A tyrosine on a helix is the only aromatic residue in the site targeted here, on an ArsR-family transcriptional regulator from Pseudomonadota. Beside it run strands rich in arginine and lysine. The binder is an antibody Fv, numbered sequentially along each chain.

Target: MAIPLPAEGQPAVIKTDETFESAAELFRVMSAPMRLKIINCLCDGEKNVSYLLTRVHTTQPNMSQHLNTLYQAGLVAKRREGVQIFYRIADQRIVAICEAVCHDIAAKAAS

Starting antibody: VH: QVQLVQSGAEVKKPGASVKVSCKAFGYTFTDYDMHWVRQAPGQGLEWVGWIIPNNGHTNYAQKFQGRVTMTRDTSISTAYMELSRLRSDDTAVYYCARADNDDFILGIWGQGTMVTVSS VL: DIQMTQSPSSVSASVGDRVTIACRASESIRKYLNWYQQRPGKAPQLLIYAASNLQSGVPSRFSGSGSGTDFTLTINSLQPEDFATYYCQQSYFLPLTFGGGTKLEIK

Predicted starting complex, target first:
């Protein structure tokens, strides 16, 4: 859930149709299991493509396509170092989602 | 030599639009992202947005959303920024700036284009 | 949005002096902090990236340090060409944001 309800008693942020279209696009981008796995790998810092391929079972062209989709949506940024490309989360909303999901998964595993 | 050359100064009336160009030299245009940053007279730097030249995708600062359009023509290695419904507080020098190896580090800057909005 | 606060807003100094400029982020940006120099009438130029790395061609009298929320730019033994305005910029999250600038003037 990427859009939290406002706390009771607080004025709601005025939202436009443009705001809802942007949020819907975030959900569409986040709705692919492959892209969720990639985002999960990036929650604790930047990773290169070689690392991502060892953790997310797919082909290099498919990985590149998903990374491009995330990049085009402004959810990740990249850094070149020699022949390697490192990706990192660039959108604060994704950090919050990663924290919530990672905490919940770790809490359930511990119990 | 890597260089960004921008179009000349513009004077516009409120309500008009302006389109600034930024031609790249000395590197493969589609290898690096392009940012636009503005600076009002006597003020600091303000990020306007960025474009990925390879596919034309854009991301804009919220305050410009709906008024700014960034485009490019890869055949002539040129990026464009168009700002519509101009108002006096849009008066600024507009810079294009090429990303470095990191998408968000601005390593190469154009000379700037002064846009003046006055009645 | 991540707010960047620079201090001081201006500094008067002499050739040969050591100057330190501070930059504070409203939340942790780890080491994703860059410094730019802008001479009067010119475009900004990248000096330092990732808090402490000198851009190619930048004299070694410039140095950067810090991580998290607090960063500094230090200029040792000021030269006449160093009198300019300096900006920090966070490169951690969109939108990219700059500090308000520090104008370094000759005394």
């Amino acid at each position: 859930m990427a859009i939290p309800l406002p706390a009771e008693g607080q004025p709601a942020v005025i939202k436009t149709d443009e705001t809802f279209e942007s949020a819907a696009e975030l959900f569409r981008v986040m709705s692919a299991p492959m892209r969720l796995k990639i985002i999960n790998c990036l929650c604790d810092g930047e990773k290169n493509v070689s690392y991502l391929l060892t953790r997310v079972h797919t082909t290099q062209p498919n990985m590149s396509q998903h990374l491009n989709t995330l990049y085009q949506a402004g959810l990740v940024a990249k850094r070149r170092e020699g022949v390697q490309i490192f990706y990192r989360i660039a959108d604060q909303r994704i950090v919050a989602i990663c924290e919530a999901v990672c905490h919940d998964i770790a809490a359930k595993a511990a119990s | 030599q890597v260089q960004l050359v921008q179009s000349g100064a513009e004077v516009k009336k409120p309500g008009a639009s302006v389109k600034v160009s930024c031609k790249a030299f000395g590197y493969t245009f589609t290898d690096y992202d392009m940012h636009w940053v503005r600076q009002a007279p006597g003020q600091g730097l303000e990020w306007v947005g960025w474009i990925i030249p390879n596919n034309g995708h854009t991301n804009y600062a919220q305050k410009f959303q709906g008024r700014v359009t960034m485009t490019r023509d890869t055949s002539i290695s040129t990026a464009y920024m168009e700002l519509s419904r101009l108002r006096s507080d849009d008066t600024a020098v507009y810079y294009c700036a090429r990303a470095d190896n990191d998408d968000f580090i601005l390593g190469i800057w154009g000379q700037g284009t002064m846009v003046t909005v006055s009645s | 949005d991540i707010q960047m606060t620079q201090s001081p807003s201006s500094v008067s100094a002499s050739v040969g002096d050591r100057v330190t400029i501070a930059c504070r982020a409203s939340e942790s940006i780890r080491k994703y902090l860059n410094w730019y120099q802008q001479r009067p009438g010119k475009a900004p130029q990248l000096l330092i990236y990732a808090a402490s790395n000198l851009q190619s061609g930048v004299p070694s009298r410039f140095s950067g340090s810090g991580s998290g929320t607090d960063f500094t730019l230090t200029i040792n033994s000021l030269q006449p060409e160093d009198f300019a305005t300096y900006y920090c910029q966070q490169s951690y999250f969109l939108p990219l944001t700059f500090g308000g600038g520090t104008k370094l003037e000759i005394k």

All structures and outcomes here are computed predictions, plausible but untested by experiment. Each mutant is made from the baseline, the best design so far, and compared with it.

## Mutant 1

Problem: What does heavy-chain N59H + light-chain F93N do?

Solution: It gives a far poorer predicted binder, with no reliable pose. Heavy-chain Asn59 only grazes the target, whereas light-chain Phe93, in CDR-L3, lies against target Ile89, Ala90, Asp91, Gln92 and Val95. A small, polar asparagine probably covers this partly hydrophobic patch badly, though the histidine may also contribute.

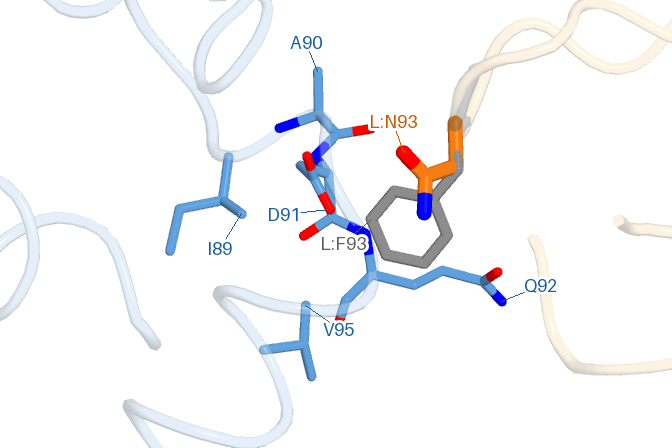
Light-chain F93N is overlaid on the baseline pose, with the old side chain gray, the new one orange, and target Ile89 to Gln92 and Val95 blue. Throughout, dashed lines are the polar contacts of just the one model drawn; some don't hold up in repeat predictions, and the text doesn't count them.

## Mutant 2

Problem: How does heavy-chain H57Y + light-chain Y32F fare?

Solution: It comes out behind in the prediction. In CDR-H2, heavy-chain Tyr57 trades histidine's hydrogen bond to target Gln72 for one to the Ala73 backbone. Light-chain Phe32 still rests against target Arg88, but heavy-chain Asp31 loses its backbone bond to target Arg80. The new bond may not repay these losses.

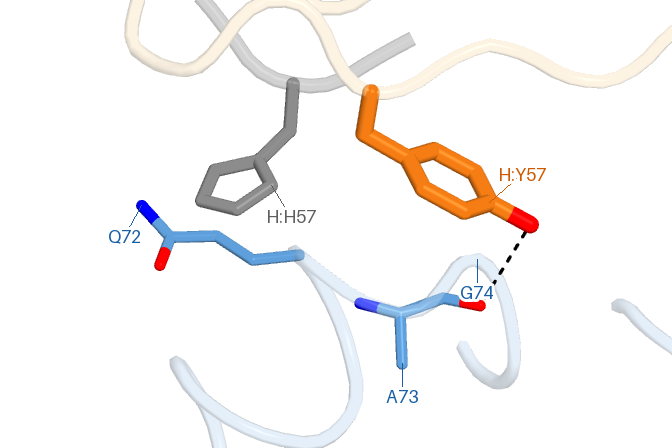
Heavy-chain H57Y is shown beside target Gln72, Ala73 and Gly74.

## Mutant 3

Problem: What follows from heavy-chain N101P + D103P?

Solution: The mutant is much less likely to bind, by the model, and cannot be placed confidently. In the baseline, these CDR-H3 residues pair backbone to backbone with target Arg80 and Lys78. Proline lacks an amide hydrogen and restricts the backbone, so it probably disrupts this pairing along the strand.

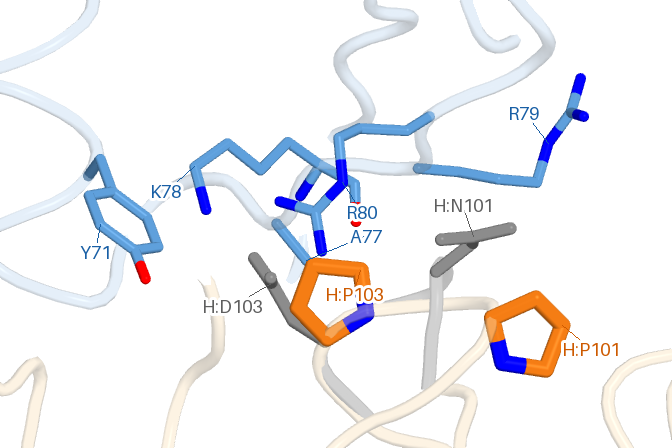
Heavy-chain N101P + D103P is overlaid on the baseline pose near target Tyr71, Lys78 and Arg80.

## Mutant 4

Problem: How does heavy-chain D102Q + light-chain Y92E compare?

Solution: A weaker binder is expected. The salt bridge to target Arg88 passes from heavy-chain Asp102 to light-chain Glu92, and light-chain Arg30 now sits near that same positive charge. Heavy-chain Gln102 bonds to the backbone of target Arg80, but heavy-chain Asp31 and Asn101 lose their bonds to that residue. Where the acid sits seems to matter.

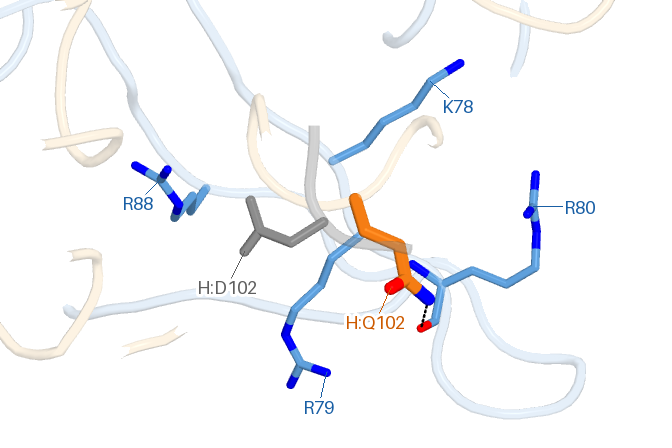
Heavy-chain D102Q appears with target Arg79, Arg80 and Arg88.

## Mutant 5

Problem: What happens with light-chain E27S + Y32I?

Solution: This CDR-L1 pair is inferior by the score. The short light-chain Ser27 loses glutamate's hydrogen bond to target Gln92, while Ile32 still touches target Arg88. Some hydrogen bonds form elsewhere, but heavy-chain Asp102 loses its salt bridge and heavy-chain Phe104 leaves target Ala90, suggesting that the disturbance spreads to CDR-H3.

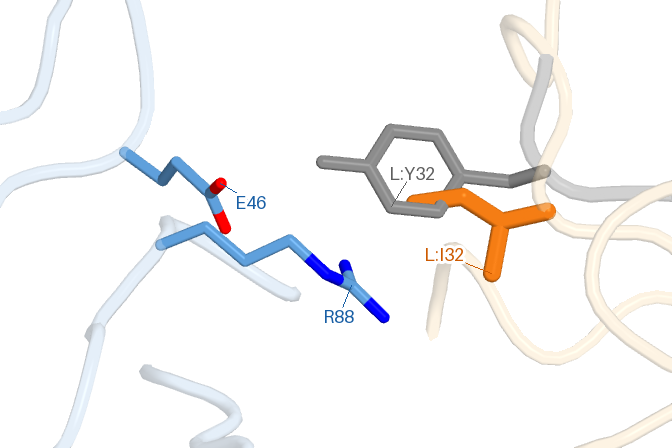
Light-chain Y32I is shown with target Glu46 and Arg88.

## Mutant 6

Problem: What comes of heavy-chain W50Y + light-chain S91N + F93L?

Solution: It falls far behind in the prediction, without a dependable pose. Previously, heavy-chain Trp50 lay against target Tyr71, the light-chain Ser91 backbone bonded to target Arg88, and light-chain Phe93 covered the patch around target Ala90. With all these places changed together, no single replacement can be blamed.

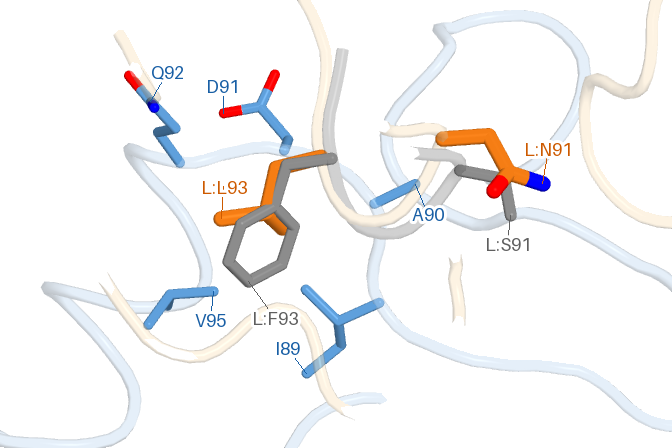
Light-chain S91N + F93L appears beside target Ile89 to Gln92 and Val95.

## Mutant 7

Problem: Where does heavy-chain D33S + light-chain F93R stand?

Solution: It is a poorer predicted binder. Heavy-chain Ser33, in CDR-H1, gives up aspartate's hydrogen bond to target Tyr71. Light-chain Arg93 keeps contact with target Ala90 and Gln92 but leaves Ile89, Asp91 and Val95, perhaps because a charged group suits the hydrophobic part of this surface poorly. Either loss could matter.

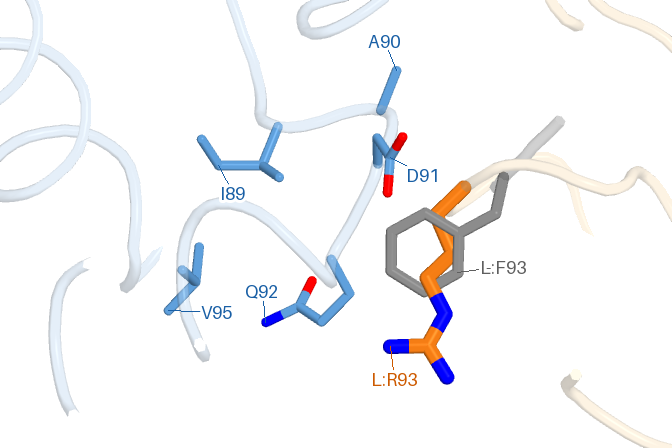
Light-chain F93R is shown with target Ile89 to Gln92 and Val95.

## Mutant 8

Problem: What is the effect of heavy-chain I52W + D103K?

Solution: The mutant is expected to be a much weaker binder, and its placement is uncertain. Both original side chains touch target Tyr71, and heavy-chain Asp103 also forms a salt bridge with target Lys78. Lysine would turn that attraction into repulsion, while tryptophan might crowd the tyrosine.

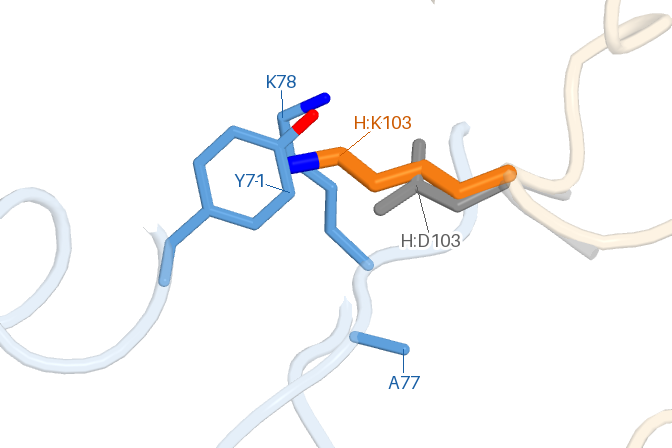
Heavy-chain D103K is overlaid on the baseline pose beside target Tyr71, Ala77 and Lys78.

## Mutant 9

Problem: How does heavy-chain N55F + light-chain Y32F fare?

Solution: It comes out ahead in the prediction and becomes the baseline. Heavy-chain Asn55, in CDR-H2, hardly reached target Gln72, whereas the broad phenylalanine ring lies against it. Light-chain Phe32 keeps its contact with target Arg88, although heavy-chain Tyr32 slips off target Arg80. Since light-chain Y32F also appeared in the losing mutant 2, the added CDR-H2 packing is the likelier explanation, but neither replacement is tested alone.

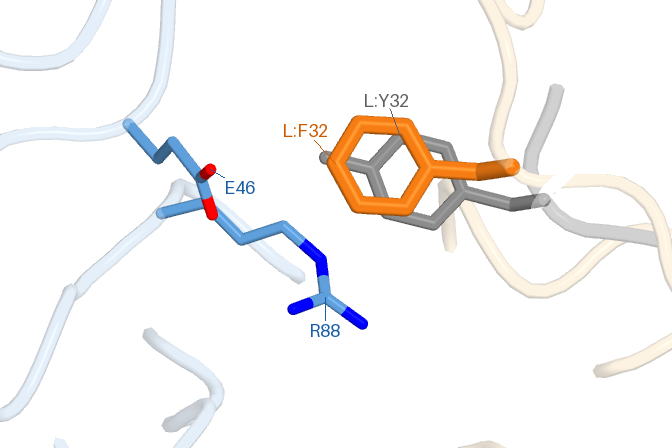
Light-chain Y32F appears with target Glu46 and Arg88.

## Mutant 10

Problem: What does heavy-chain D31Y + D102S do?

Solution: Binding becomes far less likely, by the model, and no trustworthy pose emerges. Heavy-chain Asp31 only brushes target Arg80 in this baseline, but heavy-chain Asp102 lies against target Arg79 and forms a salt bridge with Arg88. Serine cannot offset those positive charges, which may explain much of the drop.

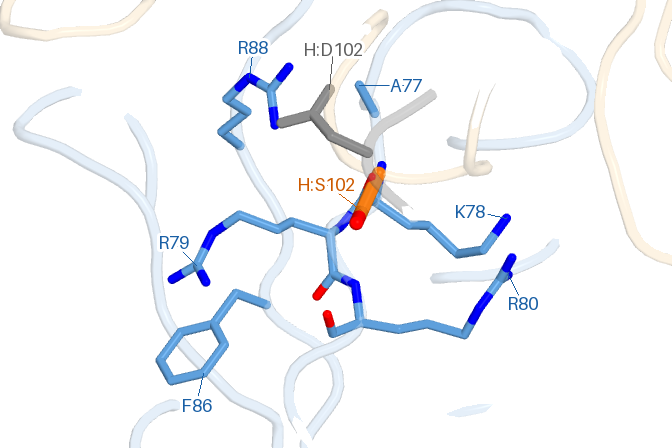
Heavy-chain D102S is overlaid on the baseline pose near target Arg79, Arg80, Phe86 and Arg88.

## Mutant 11

Problem: What follows from heavy-chain D33S + N59T?

Solution: The result is a better predicted binder, and both replacements are kept. Neither new residue touches the target steadily, and the hydrogen bond from heavy-chain position 33 to target Tyr71 disappears. Meanwhile, heavy-chain Phe55 gains contact with that tyrosine, and heavy-chain His57 settles against target Ala73 and Gly74 while losing its bond to Gln72. Heavy-chain Asp103 also loses its salt bridge. Closer CDR-H2 packing may outweigh these polar losses.

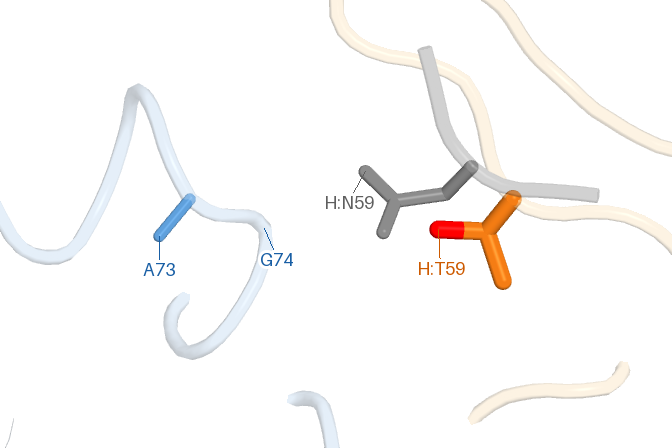
Heavy-chain N59T is shown near target Ala73 and Gly74.

## Mutant 12

Problem: How does heavy-chain D103S + light-chain F93R compare?

Solution: It is far inferior by the score, and the antibody shifts on the target. Heavy-chain Ser103 preserves the bonds to the target Lys78 backbone, but loses the packing and hydrogen bond that aspartate now makes with target Tyr71. Light-chain Arg93 merely skims its patch, and heavy-chain Phe55 also leaves the tyrosine. Loosening both regions together probably explains the large drop.

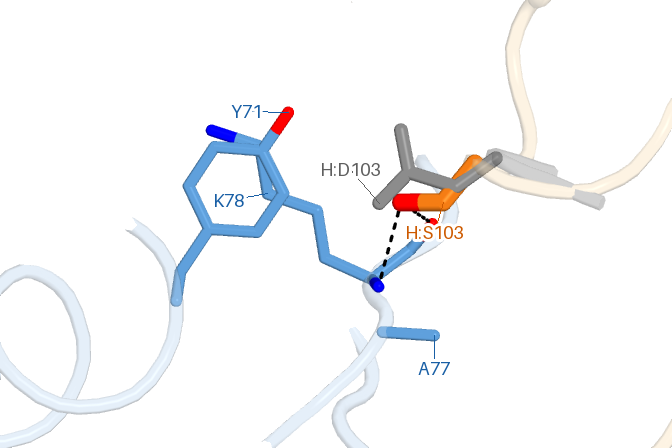
Heavy-chain D103S appears beside target Tyr71, Ala77 and Lys78.

## Mutant 13

Problem: What comes of heavy-chain Y32F + light-chain S91G + F93L?

Solution: It is expected to be a stronger binder and becomes the baseline. Heavy-chain Phe32 gives up only a marginal contact. Light-chain Gly91 keeps the backbone bond to target Arg88, which needs no side chain, and light-chain Leu93 covers target Ala90, Gln92 and Val95, though no longer Ile89. Target Gln92 now bonds to the light-chain Leu94 backbone instead of light-chain Glu27. CDR-L3 may sit more snugly, and F93L, also present in mutant 6, is evidently acceptable in this setting.

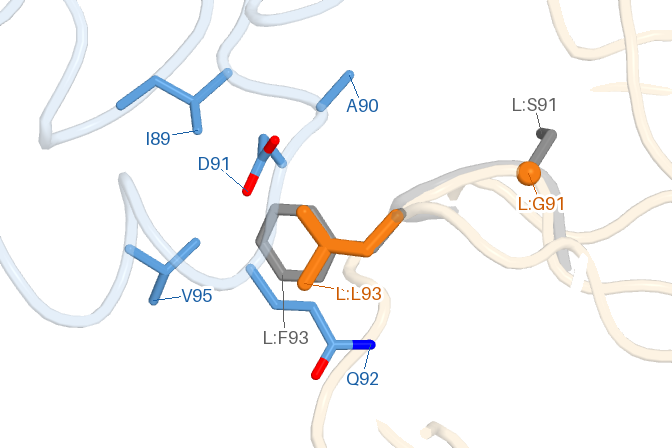
Light-chain S91G + F93L is shown with target Ile89 to Gln92 and Val95.

## Mutant 14

Problem: What happens with heavy-chain D102P + light-chain R30N?

Solution: The prediction puts it far behind, with no convincing pose. Proline removes the heavy-chain salt bridge to target Arg88 and may distort CDR-H3. Light-chain Arg30 had bonded to the backbone of target Asp44, which the shorter asparagine may not reach.

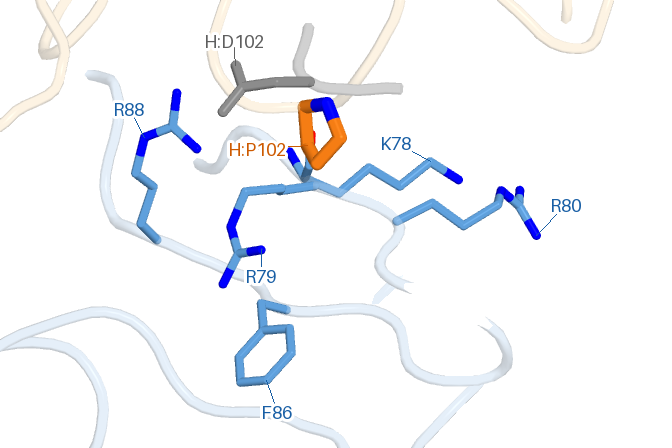
Heavy-chain D102P is overlaid on the baseline pose near target Arg79, Arg80 and Arg88.

## Mutant 15

Problem: Where does heavy-chain N101W + F104Q stand?

Solution: It is a much poorer predicted binder. Heavy-chain Trp101 still touches target Arg80 but loses the backbone pairing. Polar heavy-chain Gln104 scarcely meets target Ala77 and Ala90, whose methyl groups the phenylalanine covered. A new bond from heavy-chain His57 to the target Ala73 backbone apparently cannot compensate.

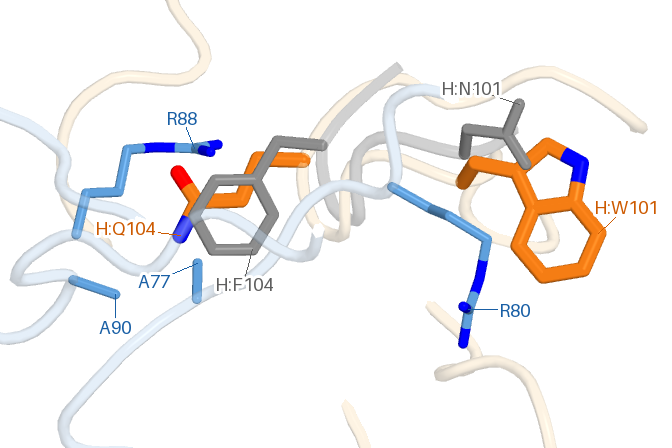
Heavy-chain N101W + F104Q appears with target Ala77, Arg80, Arg88 and Ala90.

## Mutant 16

Problem: What is the effect of heavy-chain D103G + F104Y?

Solution: By the model, it is much less likely to bind, and its pose is unresolved. Glycine removes the side chain that bonds to target Tyr71 and the Lys78 backbone, and may loosen the loop. Tyrosine could bury a hydroxyl against target Ala77 and Ala90 without a partner. These possibilities cannot be separated.

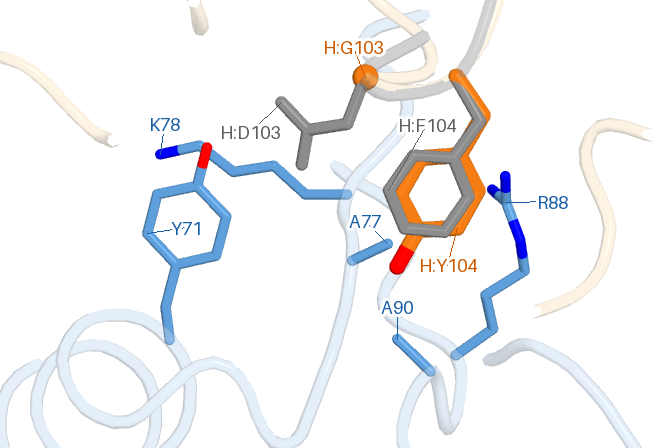
Heavy-chain D103G + F104Y is overlaid on the baseline pose near target Tyr71, Ala77, Lys78 and Ala90.

## Mutant 17

Problem: How does heavy-chain F55N + H57Y + N101S fare?

Solution: It is inferior by the score. Heavy-chain Asn55 touches target Gln72 but not Tyr71. Heavy-chain Tyr57 adds a bond to the target Ala73 backbone, and heavy-chain Ser101 preserves the pairing with target Arg80. The missing ring contact is a plausible cause, although light-chain Leu94 also loses its bond to target Gln92.

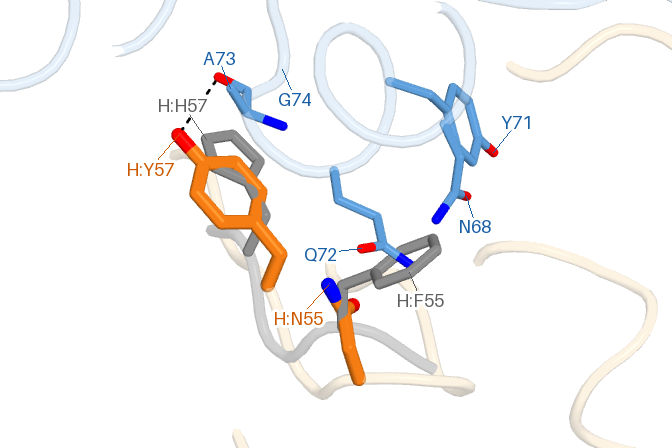
Heavy-chain F55N + H57Y is shown beside target Asn68 and Tyr71 to Gly74.

## What the target wants

Mutant 13 is the best design overall, a far better predicted binder than the start. It carries heavy-chain Y32F + D33S + N55F + N59T and light-chain Y32F + S91G + F93L.

Final antibody: VH: QVQLVQSGAEVKKPGASVKVSCKAFGYTFTDFSMHWVRQAPGQGLEWVGWIIPNFGHTTYAQKFQGRVTMTRDTSISTAYMELSRLRSDDTAVYYCARADNDDFILGIWGQGTMVTVSS VL: DIQMTQSPSSVSASVGDRVTIACRASESIRKFLNWYQQRPGKAPQLLIYAASNLQSGVPSRFSGSGSGTDFTLTINSLQPEDFATYYCQQGYLLPLTFGGGTKLEIK

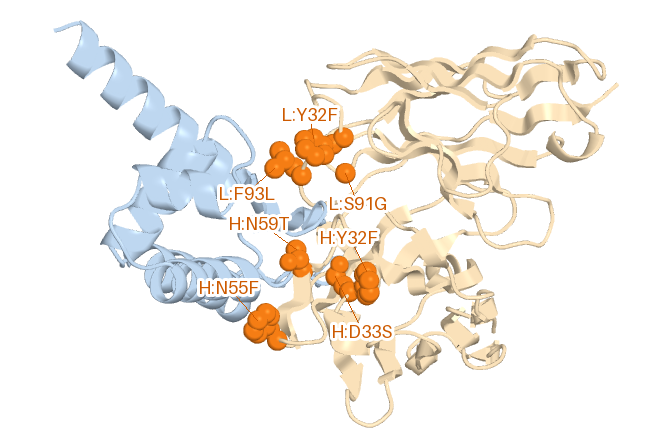
The final complex has the target in pale blue and the antibody in pale orange, with side chains that differ from the start as orange spheres.

The predictions favor an intact CDR-H3 along the target's basic strands. Heavy-chain positions 101 and 103 supply backbone pairing with target Arg80 and Lys78. Heavy-chain Asp102 offers a negative charge to target Arg88, heavy-chain Asp103 bonds to target Tyr71, and heavy-chain Phe104 gives target Ala77 and Ala90 a nonpolar cover.

Around this core, they favor hydrophobic heavy-chain Ile52 and Phe55 against target Tyr71, with heavy-chain His57 along target Gln72 to Gly74. In the light chain, the preferred arrangement has a ring at position 32 against target Arg88, a hydrophobic residue at 93 beside target Val95, and backbone bonds from 91 and 94.

The predictions argue against polar or charged residues at light-chain 93, tyrosine at heavy-chain 57, and above all prolines or the loss of either aspartate within heavy-chain 101 to 103. Each of these preferences is inferred from replacements made in combination.